Student: A lysine sits on a helical stretch of this bacterial toxin, with glutamates and hydrophobic residues nearby. How does a nanobody engage such a site?

Target: MPNSYTNSKQAEKDINHITKRSMADFGEVQTDKYLEGLAEALIKISLAPKLGRRFIHGETQQTYLYYRYISHIIYYRERKNDIFIIRILHTKMLPKKHL

Starting nanobody: QWQLVESGGGLVQAGGSLRLSCTASGFTGIISVAGWYRQTAGNEREWVAFIGASGSTDYADSVKGRFTISRDNAKNTVYLQMNSLKPEDTAVYYCAAAVRVGGTYTAYWGQGTPVTVSS

Predicted starting complex, target first:
Amino acid sequence: MPNSYTNSKQAEKDINHITKRSMADFGEVQTDKYLEGLAEALIKISLAPKLGRRFIHGETQQTYLYYRYISHIIYYRERKNDIFIIRILHTKMLPKKHL
Amino acid sequence: QWQLVESGGGLVQAGGSLRLSCTASGFTGIISVAGWYRQTAGNEREWVAFIGASGSTDYADSVKGRFTISRDNAKNTVYLQMNSLKPEDTAVYYCAAAVRVGGTYTAYWGQGTPVTVSS
Repeated sequence: MPNSYTNSKQAEKDINHITKRSMADFGEVQTDKYLEGLAEALIKISLAPKLGRRFIHGETQQTYLYYRYISHIIYYRERKNDIFIIRILHTKMLPKKHL
Repeated sequence: QWQLVESGGGLVQAGGSLRLSCTASGFTGIISVAGWYRQTAGNEREWVAFIGASGSTDYADSVKGRFTISRDNAKNTVYLQMNSLKPEDTAVYYCAAAVRVGGTYTAYWGQGTPVTVSS
């Protein structure tokens, strides 16, 4: 059963983008709060991967999981010893274009 | 090295109550997210409840209104109050908690405490 998570390179870039945009729009205090909650959400789904809903990528036929955190959706898949965080995308973004 | 120790499991009649405890031994920091899971033989471990650092809670639909998760940070302990127990609540109950060390979160599991609800 997975009990940790690993960010993809693109998921790390997604987090950096979220941070930069939130700093510009809301400042440091609100950004820190948002990022702390995001980190807690990542841990929550690493401990309970089935909390996410299933998503099948039309092109690859791969099954992914997704979990909403406020304005973003965390896309991930289960692996033997962890969950792999594929992307963290704004709720307005289409998953098939960015996965 | 710190560890999570569950207690409070046992045999109870349907309609009864149990209070599970999960204590972090040897830890002096702050538990971030903690939760309870349960597992029956031959099945996947099922999420039951979570509590965040701010005290926010969330529950699986099957236990809402019957179970309450809480925490006491001074004692490094997380509780699960289980009321109106049903035979389908029979399982081994596991505690999980995450701690922040530096900028990294690490999650830990307890050993499990068995709960049997007889009809």

Tutor: Every structure and effect here is predicted, and none rests on binding measurements. Numbering runs sequentially along each chain, without an antibody scheme. That lysine, the toxin's Lys44, starts with a salt bridge to the nanobody's Asp58. The nanobody's CDR3 covers toxin Ala39 and Ile43, while its framework Tyr37 and Trp109 meet toxin Leu47.

Student: The first round puts tyrosine in place of Phe50, a CDR2 residue resting on toxin Lys44. Is predicted binding stronger or weaker?

Tutor: Weaker. No reliable pose emerges, so contacts cannot explain it, though the added hydroxyl may fit poorly. The starting design remains the incumbent, our best so far.

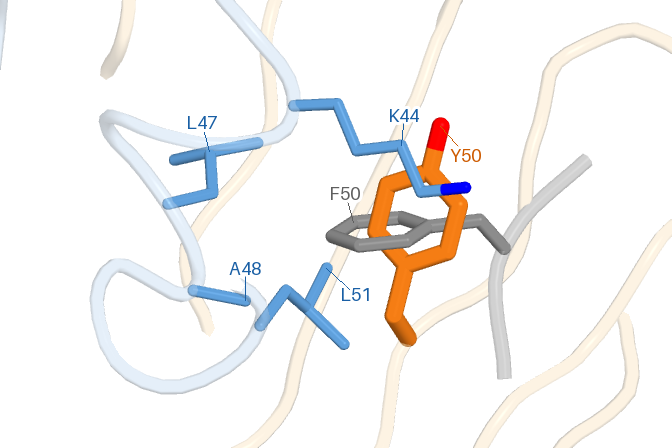
Tyrosine in place of Phe50, with the old side chain gray, the new one orange, and toxin Lys44, Leu47, Ala48 and Leu51 blue. Dashes in these pictures mark polar contacts in a single prediction; some don't hold up in repeat predictions, and the text doesn't count them.

Student: Next come lysine in place of Val33 in CDR1 and leucine in place of Ala107 in CDR3. The valine lies against toxin Glu40, and the alanine grazes toxin Leu47. Does the modelled complex tighten or loosen?

Tutor: It loosens, and both are dropped. The nanobody's placement becomes uncertain, and neither substitution can be blamed alone.

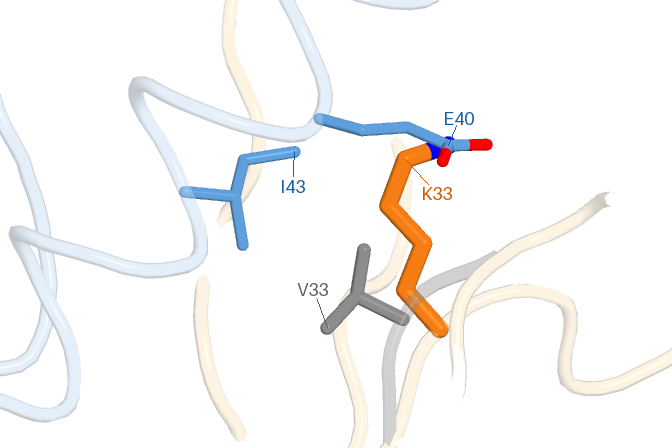
Lysine in place of Val33, laid onto the earlier design's pose beside toxin Glu40 and Ile43.

Student: What about glutamate in place of Phe50, against toxin Lys44, with serine in place of Ala107, at the edge of toxin Leu47? Harmful or helpful?

Tutor: Neither, the prediction suggests, so the incumbent stays. Glu50 forms a salt bridge with Lys44 and nanobody Glu44 meets toxin Lys50, but nanobody Trp47 leaves toxin Ala48. Ser107 only brushes the target. Gains and losses may cancel.

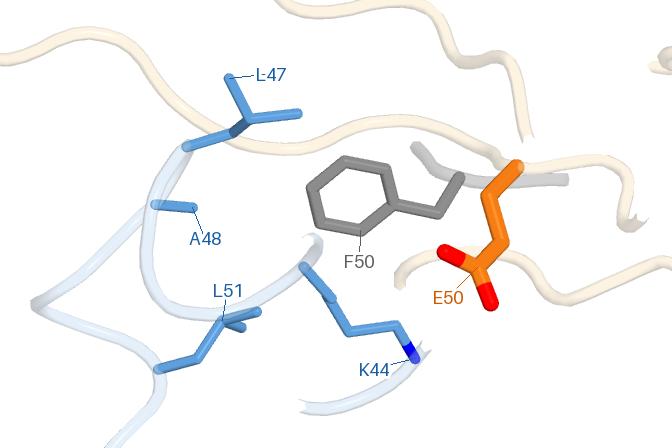
Glutamate in place of Phe50, with toxin Lys44, Leu47, Ala48 and Leu51.

Student: Would aspartate in place of Phe50, on its own and against that same lysine, make the binder better?

Tutor: Probably, yes, and it becomes the incumbent. Asp50 keeps the packing against Lys44 and adds a salt bridge. A second carboxylate alongside Asp58 plausibly suits the lysine's positive charge.

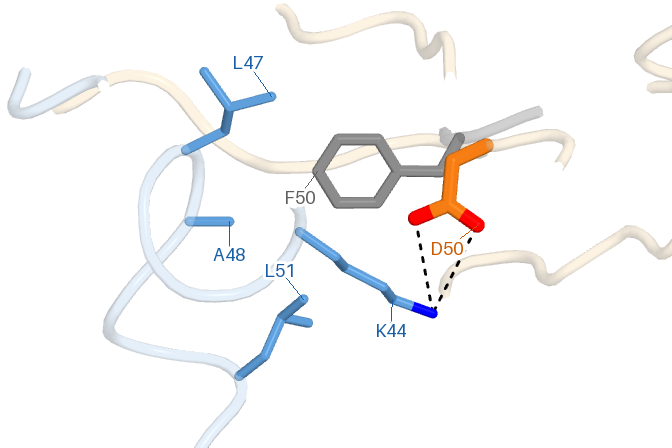
Aspartate in place of Phe50, with toxin Lys44, Leu47, Ala48 and Leu51.

Student: Is glycine in place of Asp50, now paired with toxin Lys44, likely to strengthen binding?

Tutor: No, it is predicted to weaken it greatly, and no dependable pose remains. Glycine has neither charge nor side chain to offer the lysine, which may be why.

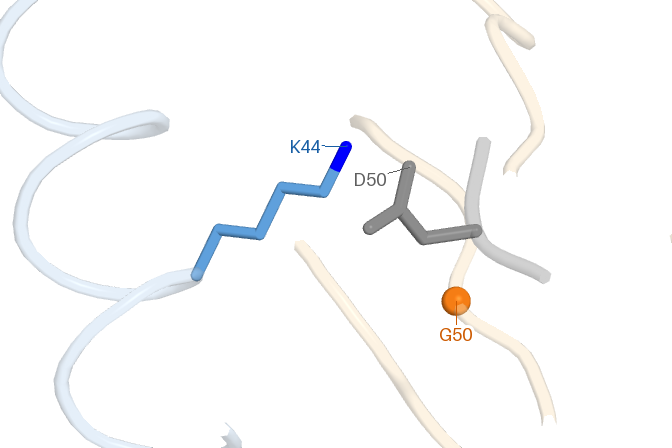
Glycine in place of Asp50, with toxin Lys44.

Student: Ala53 in CDR2 hydrogen-bonds through its backbone to toxin Glu40. With aspartate in place of Ala53, is computed binding stronger or weaker?

Tutor: Much weaker, so alanine stays. There is no trustworthy pose to inspect, but a carboxylate so near Glu40 would probably be repelled.

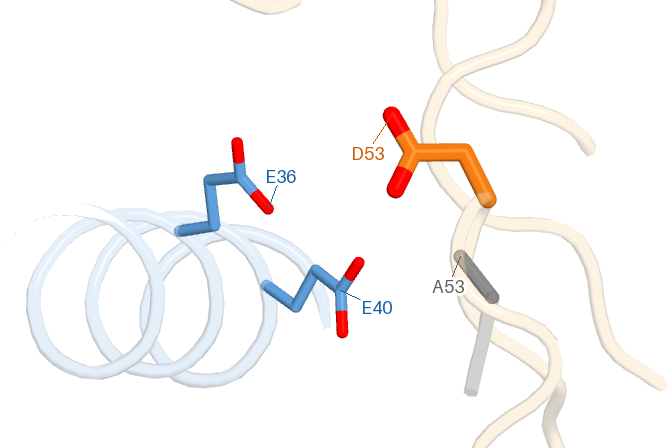
Aspartate in place of Ala53, with toxin Glu36 and Glu40.

Student: Does glycine in place of Ala53, at that same backbone contact, tighten or loosen the modelled complex?

Tutor: Neither; it is about unchanged, and the incumbent stands. The bond to Glu40 survives, presumably because it does not need alanine's methyl group.

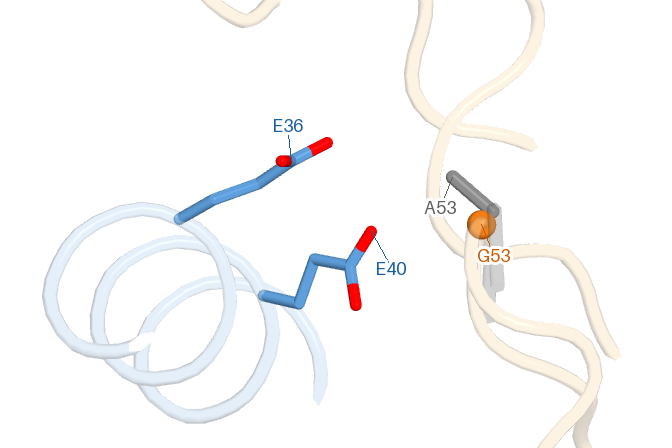
Glycine in place of Ala53, with toxin Glu36 and Glu40.

Student: Now take phenylalanine in place of Asp50, the partner of toxin Lys44, and phenylalanine in place of Tyr105, which covers toxin Ala39 and Ile43 from CDR3. Harmful or helpful?

Tutor: Very harmful, by the prediction. Phe50 touches the lysine without a salt bridge, and Phe105 keeps Ile43 but loses Ala39. Either loss could contribute, and neither substitution is kept.

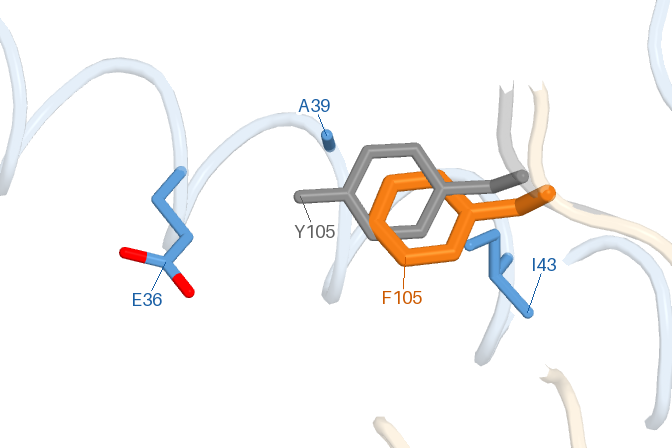
Phenylalanine in place of Tyr105, with toxin Glu36, Ala39 and Ile43.

Student: Is valine in place of Tyr105 alone, over toxin Ala39 and Ile43, likely to strengthen binding?

Tutor: No, predicted binding weakens, so tyrosine stays. Val105 reaches only Ile43 and is probably too short to span both.

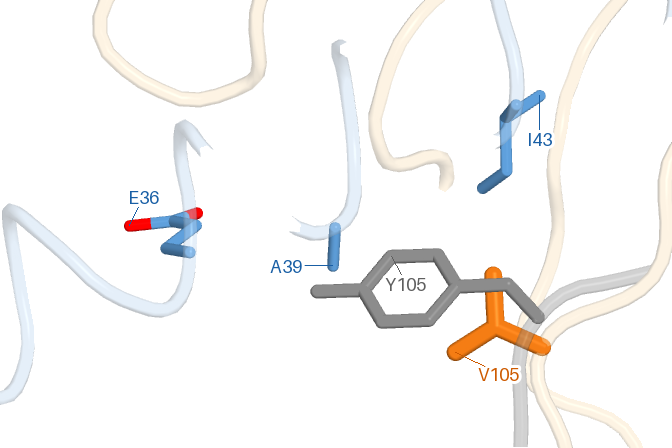
Valine in place of Tyr105, with toxin Glu36, Ala39 and Ile43.

Student: This round has glycine in place of Ser32, a CDR1 residue hydrogen-bonded to toxin Glu40, and alanine in place of Asp50, bridged to toxin Lys44. Is expected binding stronger or weaker?

Tutor: Far weaker, and the pair is discarded. The pose is unresolved. Removing two polar partners is a plausible cause, though their shares cannot be separated.

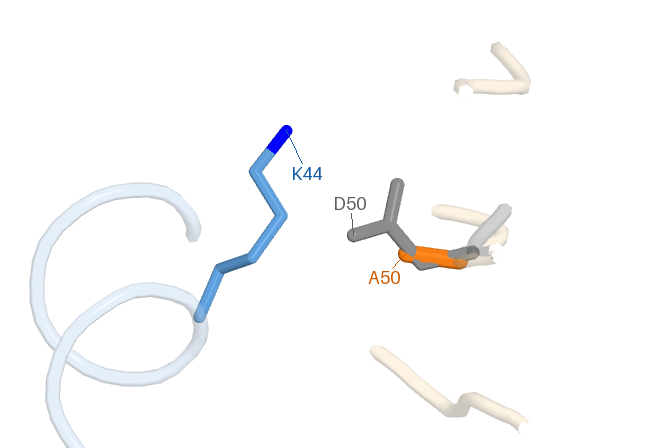
Alanine in place of Asp50, with toxin Lys44.

Student: Does methionine in place of Ser32, that partner of toxin Glu40, tighten or loosen the computed complex?

Tutor: It loosens it, so serine stays. Met32 only skims Glu40, and nanobody Tyr105 slips off toxin Ala39. The long nonpolar chain seems a poor replacement for a hydroxyl beside an acid.

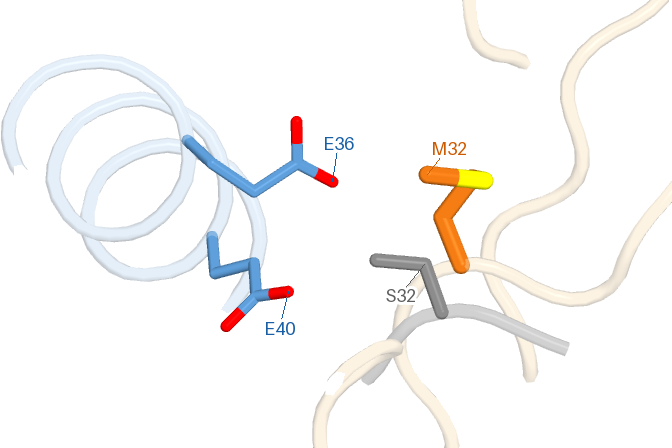
Methionine in place of Ser32, with toxin Glu36 and Glu40.

Student: Gly52 in CDR2 hardly reaches toxin Glu40. Is threonine in place of Gly52 harmful or helpful?

Tutor: Helpful, apparently, so Thr52 joins Asp50 in the incumbent. In the model it rests against Glu40, and the backbone of nanobody Val33 gains a hydrogen bond to that glutamate. Threonine may fill a gap and settle Glu40 between the loops.

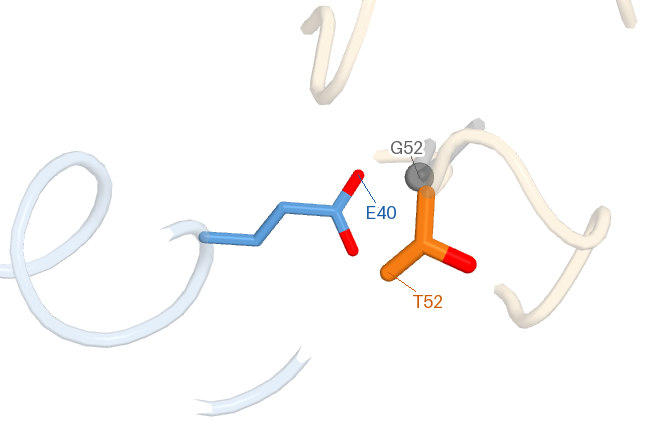
Threonine in place of Gly52, with toxin Glu40.

Student: Ala53 has its backbone bond to toxin Glu40, and Ala107 now sits against toxin Leu47. Would threonine in place of Ala53, plus phenylalanine in place of Ala107, make the binder better?

Tutor: Probably not; it looks worse, and the incumbent holds. Thr53 adds a hydrogen bond to Glu40, and Phe107 spreads over toxin Ile43, Ser46, Leu47 and the N-terminal segment. Yet nanobody Ser32 and Val33 lose their bonds to Glu40. The added bulk at either position may shift the fit.

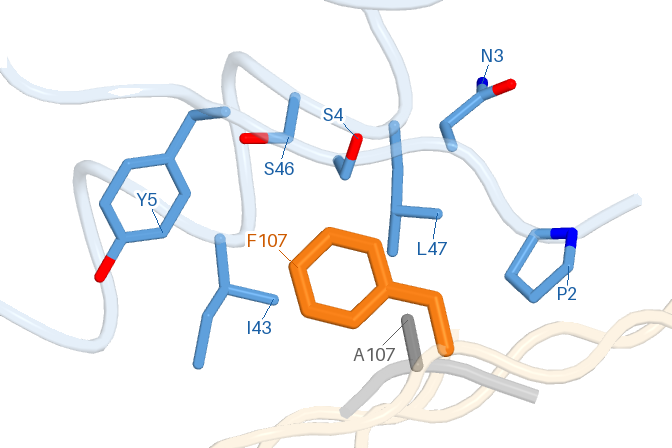
Phenylalanine in place of Ala107, with toxin Pro2 through Tyr5, Ile43, Ser46 and Leu47.

Student: Consider serine in place of Ala53, at toxin Glu40, with leucine in place of Tyr105, over toxin Ala39 and Ile43. Is that likely to strengthen binding?

Tutor: Yes, the model predicts so, and both enter the incumbent. Ser53 bonds to Glu40 through backbone and side chain, while Leu105 covers Ala39, Glu40 and Ile43. Toxin Glu36 gains a hydrogen bond from nanobody Ser32 and a salt bridge from Arg100. Meanwhile, nanobody Thr52 comes away from Glu40, and nanobody Glu44 loses a salt bridge to toxin Lys50. The gains seem to outweigh this, but the credit belongs to the pair.

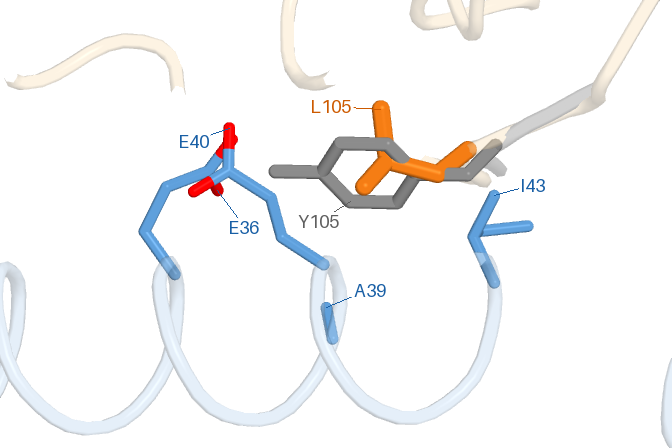
Leucine in place of Tyr105, with toxin Glu36, Ala39, Glu40 and Ile43.

Student: Thr104 in CDR3 makes no lasting contact with the toxin. With serine in place of Thr104, is predicted binding stronger or weaker?

Tutor: Neither; about equal, so threonine stays. Ser104 has no stable contact either, which probably explains it. Nanobody Arg45 and Trp109 pick up toxin Met1 without evident benefit.

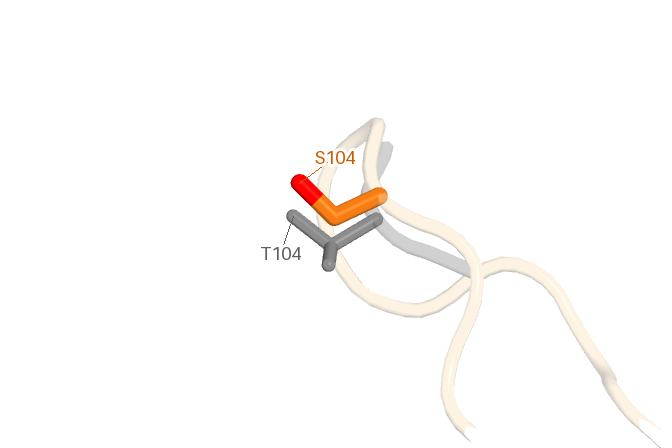
Serine in place of Thr104, with no toxin residue near enough to draw.

Student: Does phenylalanine in place of Asp50, still paired with toxin Lys44, tighten or loosen this modelled complex?

Tutor: It loosens it greatly. The ring lies across toxin Lys44, Leu47, Ala48 and Leu51, and nanobody Tyr37 gains a bond to the backbone of Leu47. But the salt bridge goes, nanobody Ser32 and Val33 lose their hydrogen bonds, and Trp47 leaves the lysine. Broader packing apparently cannot replace the charge pairing.

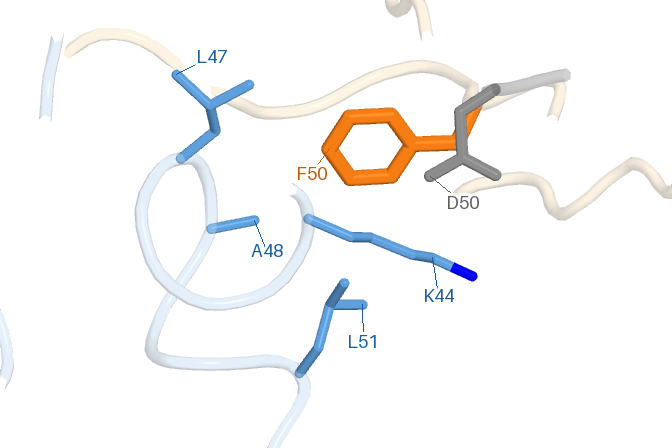
Phenylalanine in place of Asp50, with toxin Lys44, Leu47, Ala48 and Leu51.

Student: Which design comes out best overall?

Tutor: The one carrying Asp50, Thr52, Ser53 and Leu105. It is predicted to be far better than the start, with a confidently modelled interface.

Final nanobody: QWQLVESGGGLVQAGGSLRLSCTASGFTGIISVAGWYRQTAGNEREWVADITSSGSTDYADSVKGRFTISRDNAKNTVYLQMNSLKPEDTAVYYCAAAVRVGGTLTAYWGQGTPVTVSS

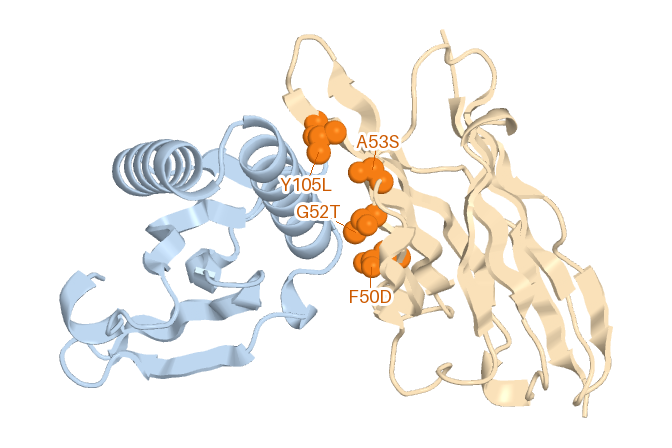
The whole final complex, with the toxin pale blue, the nanobody pale orange, and side chains that differ from the start as orange spheres.

Student: So what does this target want from a binder?

Tutor: The predictions favor acidic partners for toxin Lys44: aspartate at nanobody position 50, alongside Asp58. Around toxin Glu36 and Glu40, they favor small hydroxyl-bearing residues, Ser32, Thr52 and Ser53, supported by Arg100 and the backbone of Val33. Toxin Ala39 and Ile43 seem to want a hydrophobic side chain at 105 that spans both, although Leu105 and Ser53 are only assessed together. Toxin Leu47 is covered by nanobody Tyr37, Ala107 and Trp109.

They argue against aromatic residues or glycine at 50, aspartate at 53, methionine at 32 and valine at 105. Extra packing also looks a poor trade when it costs the polar bonds to the toxin's Glu40 or Lys44.